# Nanobody variants against Cervidpoxvirus IL-18 binding protein

The target is the IL-18 binding protein of Cervidpoxvirus.

Target sequence: MIKGILIFSIIYFTAVYGKNDCVKKRDLVIHVPTKQTEETILECRGTTYFKQYGYVYWIIGDNMLVNQADKNHYSENLQIPTKKTDCYNLPEAYLTLKNITEEMKHTKISCVLVDLKTPLKETIILQNIWDCFNTSSYSLP

Starting nanobody (numbered sequentially along the chain): EVQLVESGGGLVQAGESLRLSCAASGSGVILGLVGWYRQPPGKQREGVAAIYLNDRTYYAESVKGRFAISKANAKNTVYLQMNSLRPEDTAVYYCKVINHLGAYWGQGTQVTVSS

All structures here are models, and their implications for binding are estimates that no experiment has tested.

## CDR3 and CDR1 around target Val114

The first candidate swaps Ile98 to Asn in CDR3 and is predicted to bind better. Isoleucine rests against target Val114, Leu116 and Pro119. Asparagine gives up Leu116, keeps the others and hydrogen-bonds to the backbone of target Asp115. A small polar side chain may suit this loop's accessible backbone better than a hydrophobic one. The candidate becomes the parent.

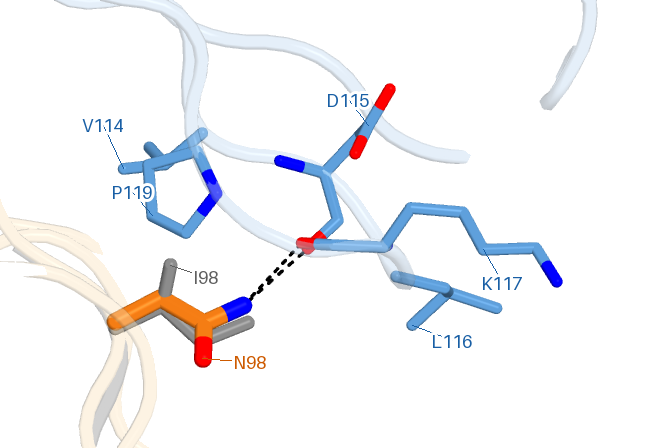
Ile98 to Asn beside target Val114, Asp115, Leu116 and Pro119, with the old side chain gray, the new one orange and target residues blue. The close-ups each come from a single predicted structure, whose polar contacts are dashed; the discussion ignores those that don't recur across predictions.

Swapping Leu33 to Ile in CDR1 underperforms the parent by a wide margin in silico. Leucine lies against target Val114 and Asp115, whereas its isomer yields no reliable model of the complex. Shape probably matters here, since isoleucine is equally hydrophobic but branches closer to the backbone.

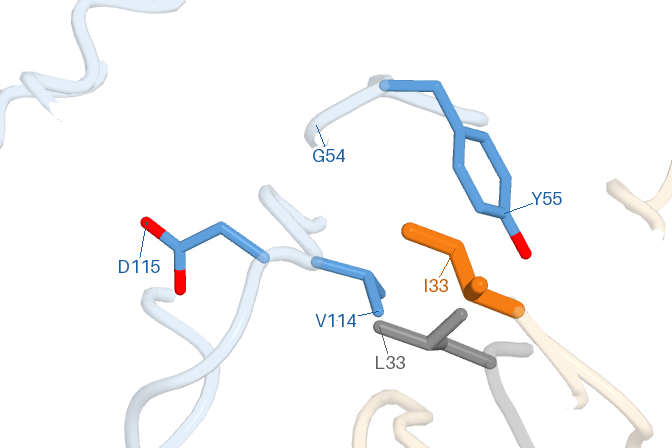
Leu33 to Ile, with target Tyr55, Val114 and Asp115.

## CDR2 against target Gly54 to Tyr57

With Leu53 to Gly in CDR2, the nanobody is predicted to bind far worse. Leucine covers a hydrophobic patch formed by target Tyr55, Tyr57 and Leu65. Glycine has no side chain to bury there, which may be why its placement on the target is uncertain.

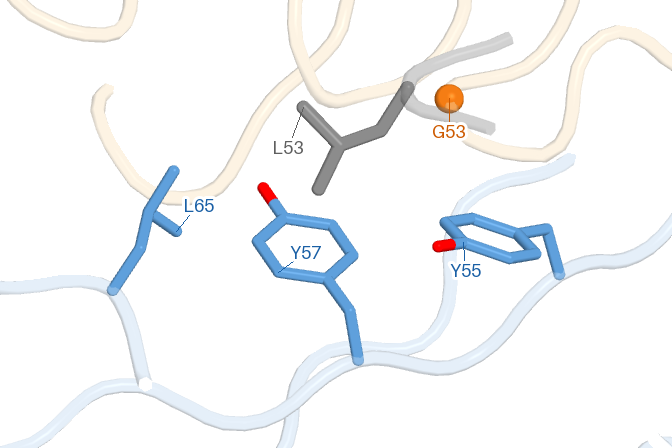
Leu53 to Gly, with target Tyr55, Tyr57 and Leu65.

Next door in CDR2, Asn54 to Val is predicted to destabilize the complex. Both side chains lean on target Tyr55. Binder Arg56 also ceases to sit near target Lys84, a separation of like charges that would ordinarily help. The contacts therefore do not explain the decline.

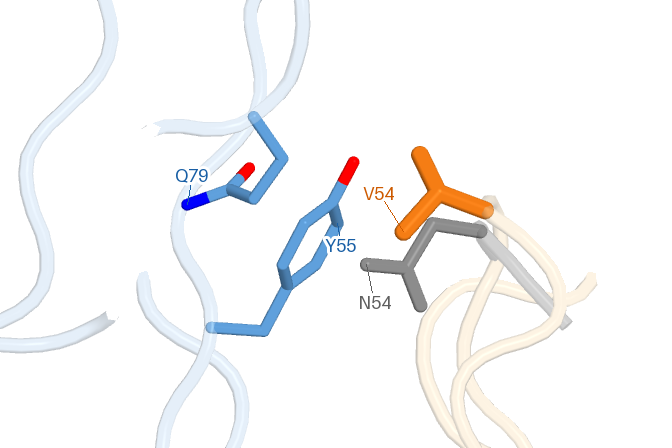
Asn54 to Val, with target Tyr55 and Gln79.

Leu53 to Tyr falls far short of the parent in silico. Leucine's fit against target Tyr55, Tyr57 and Leu65 gives way to an uncertain binding mode. Taken with the glycine result, this suggests that the patch needs filling but cannot readily take a large ring with a polar tip.

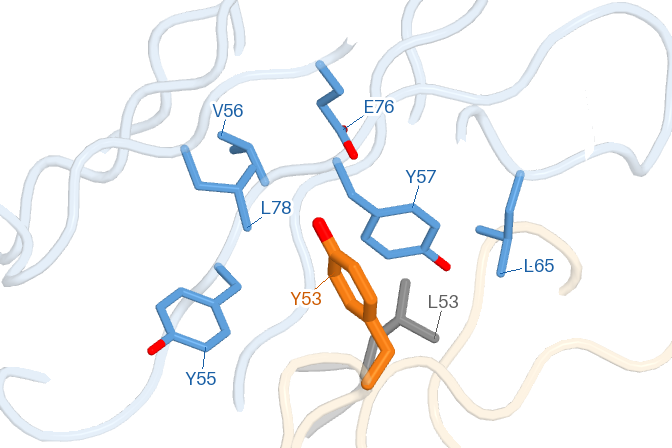
Leu53 to Tyr, with target Tyr55, Tyr57, Leu65, Glu76 and Leu78.

Tyr52 to Phe, also in CDR2, is predicted to stabilize the complex. Tyrosine sits against target Tyr53, Gly54 and Tyr55 and hydrogen-bonds to the Gly54 backbone. Phenylalanine loses that bond, retains the packing and also reaches target Val114. Removing the hydroxyl may let the ring settle into these largely nonpolar surroundings. The new parent carries Phe52 and Asn98.

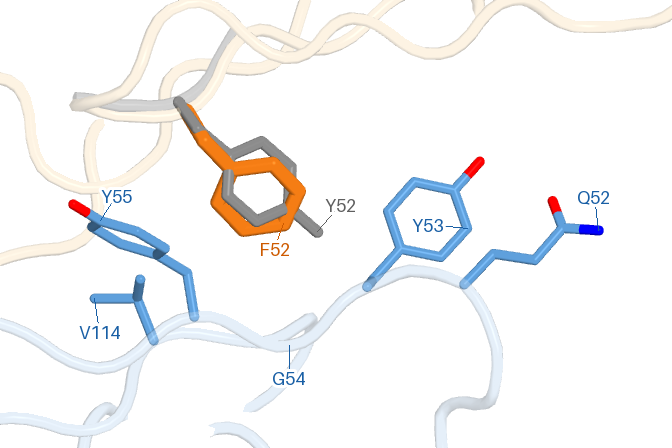
Tyr52 to Phe, with target Tyr53, Gly54, Tyr55 and Val114.

## CDR1 and CDR3 across the target's strands and loops

The candidate with Leu33 to Asn in CDR1 is predicted to bind much worse. Where leucine meets target Val114 and Asp115, asparagine gives no dependable arrangement to inspect. Its branching resembles leucine's, but its amide is polar. The two swaps at this position suggest that both shape and hydrophobicity are needed.

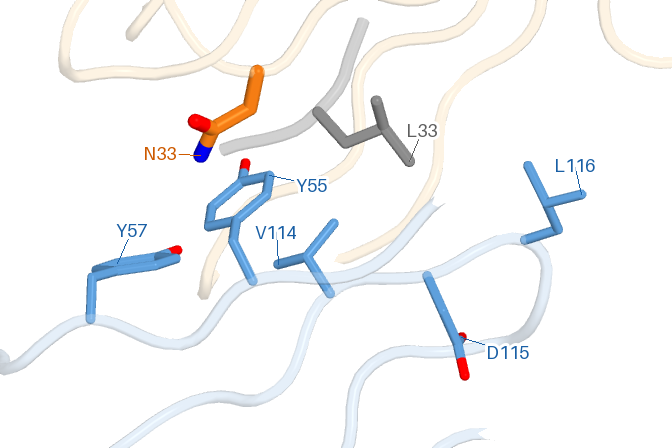
Leu33 to Asn, with target Tyr55, Tyr57, Val114 and Asp115.

In CDR3, His100 to Phe is predicted to destabilize the complex severely. Histidine nestles against target Ile59 and Val112 and hydrogen-bonds to target Asn63 and the Asp62 backbone, while its own backbone bonds to target Tyr57. The variant cannot be positioned with confidence. A plausible cause is that phenylalanine is larger and lacks the ring nitrogens that satisfy the site's polar side.

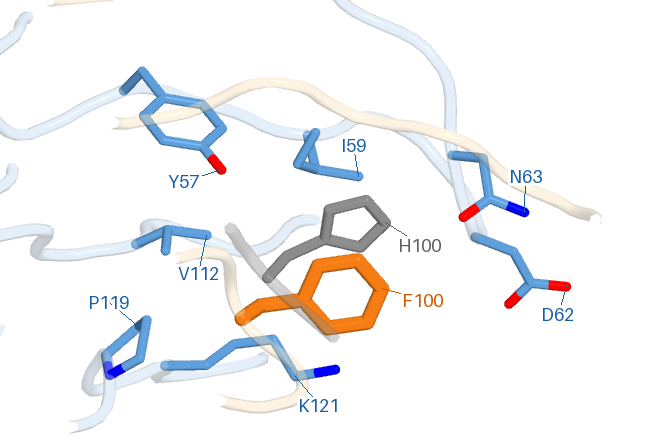
His100 to Phe, with the variant overlaid on the parent's pose among target Tyr57, Ile59, Asp62, Asn63 and Val112.

Asn98 to Ser in CDR3 leaves predicted binding about the same. In the current parent, asparagine touches target Val114 and Pro119 and hydrogen-bonds to the backbones of target Asp115 and Lys117. Serine keeps only the Pro119 contact. The earlier gain over isoleucine may thus owe more to a small polar side chain than to those particular bonds. Asn98 stays.

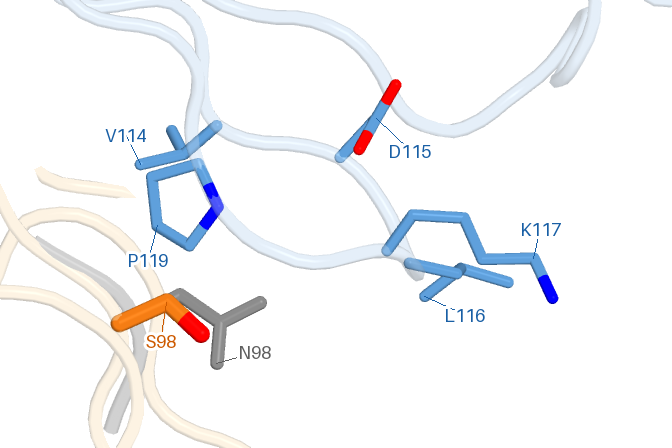
Asn98 to Ser, with target Val114, Asp115, Lys117 and Pro119.

## The edges of the interface

Arg56 to Thr in CDR2 performs on a par with the parent in silico. Arginine hydrogen-bonds to target Thr82, while the shorter threonine has no consistent partner on the target. The bond apparently adds little, as is common for a flexible side chain near solvent. Arg56 is retained.

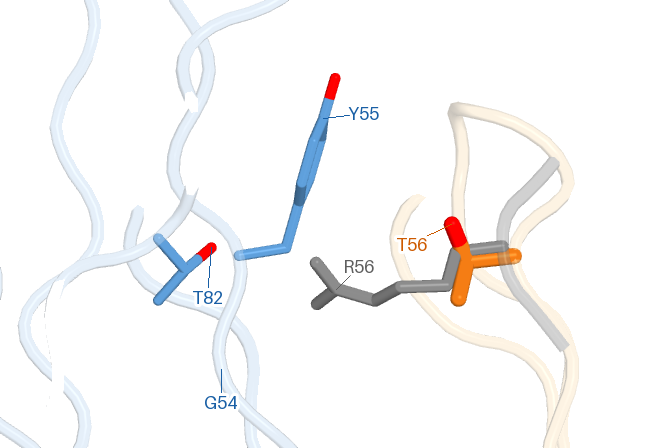
Arg56 to Thr, with target Gly54, Tyr55 and Thr82.

Swapping Tyr58 to Asn in CDR2 outperforms the parent in silico. Tyrosine lies against target Gln52 and Tyr53 and hydrogen-bonds to the Gln52 backbone. Asparagine preserves that bond and the Tyr53 contact but no longer presses on Gln52. Since it gains no contact, the benefit may come from having less bulk beside this target loop. Asn58 joins Phe52 and Asn98 in the parent.

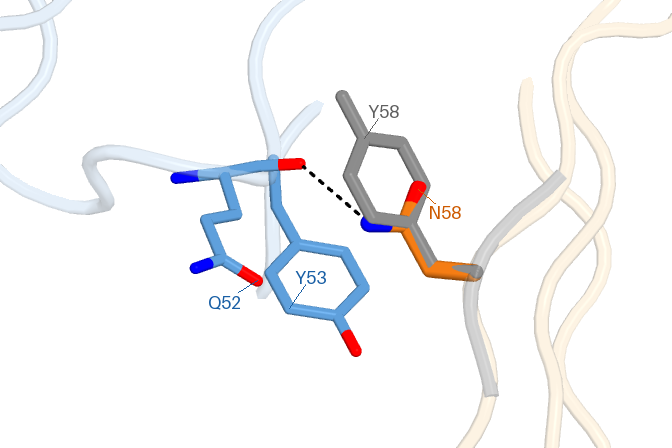
Tyr58 to Asn, with target Gln52 and Tyr53.

Much weaker binding is predicted for Gly102 to Tyr in CDR3. Glycine only grazes target Pro119, and with tyrosine the model finds no convincing way to seat the nanobody. The ring may lack room, or CDR3 may depend on glycine's backbone flexibility.

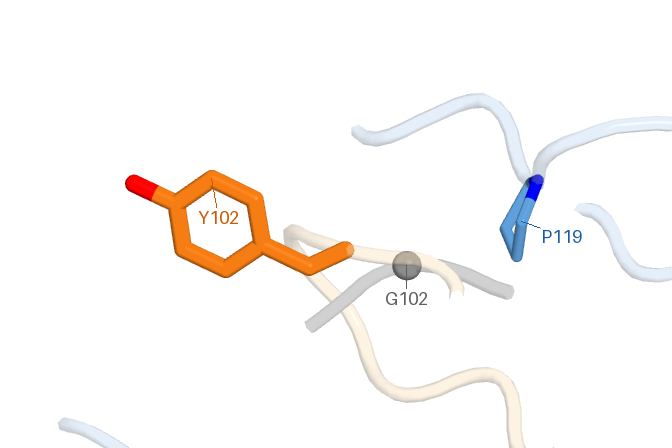
Gly102 to Tyr, with target Pro119.

Gly28 to Asn in CDR1 underperforms sharply in silico. Glycine makes only marginal contact with target Asn63, whereas asparagine forms hydrogen bonds with it that involve each residue's backbone. Elsewhere, binder Phe52 loses its contact with target Val114. The new bonds may come at the price of a shifted fit, although the contacts alone do not account for so large a drop.

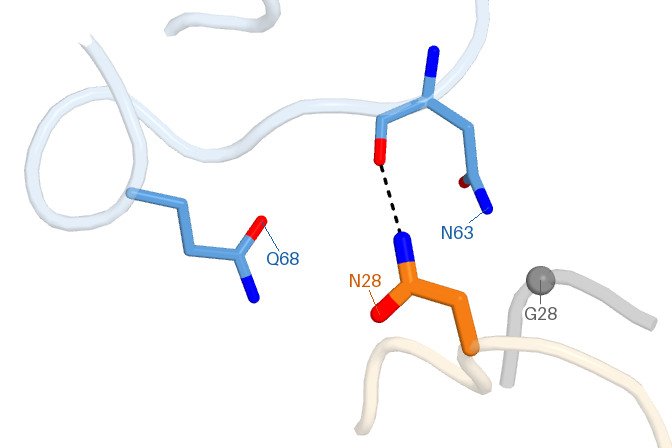
Gly28 to Asn near target Asn63 and Gln68, with the parent overlaid on the variant's pose.

Asn58 to Ile in CDR2 is predicted to bind about as well as the parent. Isoleucine packs against target Gln52 and Tyr53 but lacks asparagine's bond to the Gln52 backbone, and binder Ala50 loses touch with target Tyr53. Both polar and nonpolar side chains seem acceptable, consistent with the earlier gain coming from a size smaller than tyrosine's. The parent keeps Asn58.

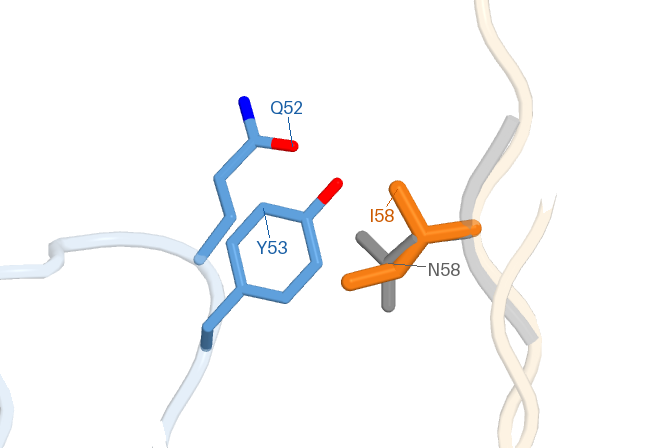
Asn58 to Ile, with target Gln52 and Tyr53.

Arg56 to Lys in CDR2 makes no appreciable difference to the predicted stability of the complex. In this parent, arginine hydrogen-bonds to the backbone of target Gln52. Lysine keeps the charge but only brushes Gln52, and binder Asn58 also loses its bond to that backbone. These peripheral bonds again appear dispensable, and the parent is unchanged.

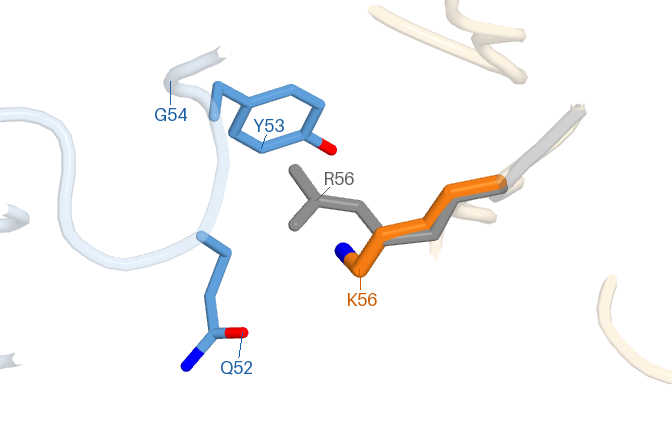
Arg56 to Lys, with target Gln52, Tyr53 and Gly54.

## The interface as a whole

The best design combines Tyr52 to Phe, Tyr58 to Asn and Ile98 to Asn. It is predicted to bind far better than the starting nanobody, and its interface is modeled with confidence.

Best design: EVQLVESGGGLVQAGESLRLSCAASGSGVILGLVGWYRQPPGKQREGVAAIFLNDRTNYAESVKGRFAISKANAKNTVYLQMNSLRPEDTAVYYCKVNNHLGAYWGQGTQVTVSS

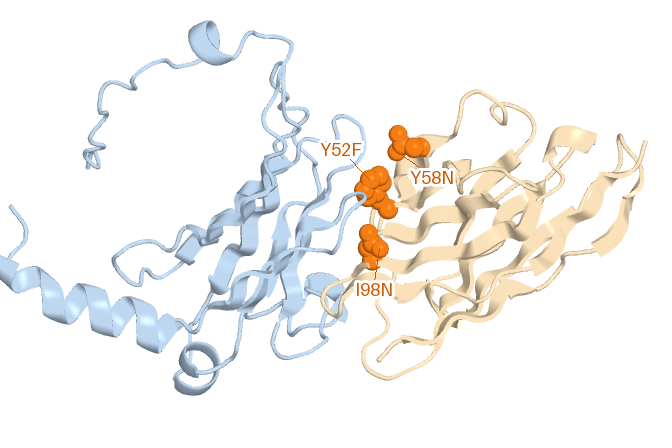
The whole complex, with the target pale blue, the nanobody pale orange and the side chains that differ from the start as orange spheres.

The predictions favor a closely fitted hydrophobic center. Binder Leu53, accompanied by the untested Ile30, covers the patch around target Tyr57 and Leu65. Binder Leu33 meets target Val114, and Phe52 spans target Tyr53 to Tyr55 and Val114, where a plain aromatic ring is preferred to tyrosine. At binder position 100, the models favor histidine, which can both pack against target Ile59 and Val112 and bond to the Asp62–Asn63 loop.

Around that center, they favor modest side chains: Asn or Ser at binder position 98, beside the target's Asp115–Pro119 loop, and Asn or Ile at binder position 58, beside target Gln52 and Tyr53. Binder position 56 accepts Arg, Lys or Thr. The predictions argue against reshaping either leucine, replacing His100 with Phe or Asn54 with Val, and adding side chains at Gly28 or Gly102. On this target, a good steric fit appears to matter more than extra hydrogen bonds at the rim.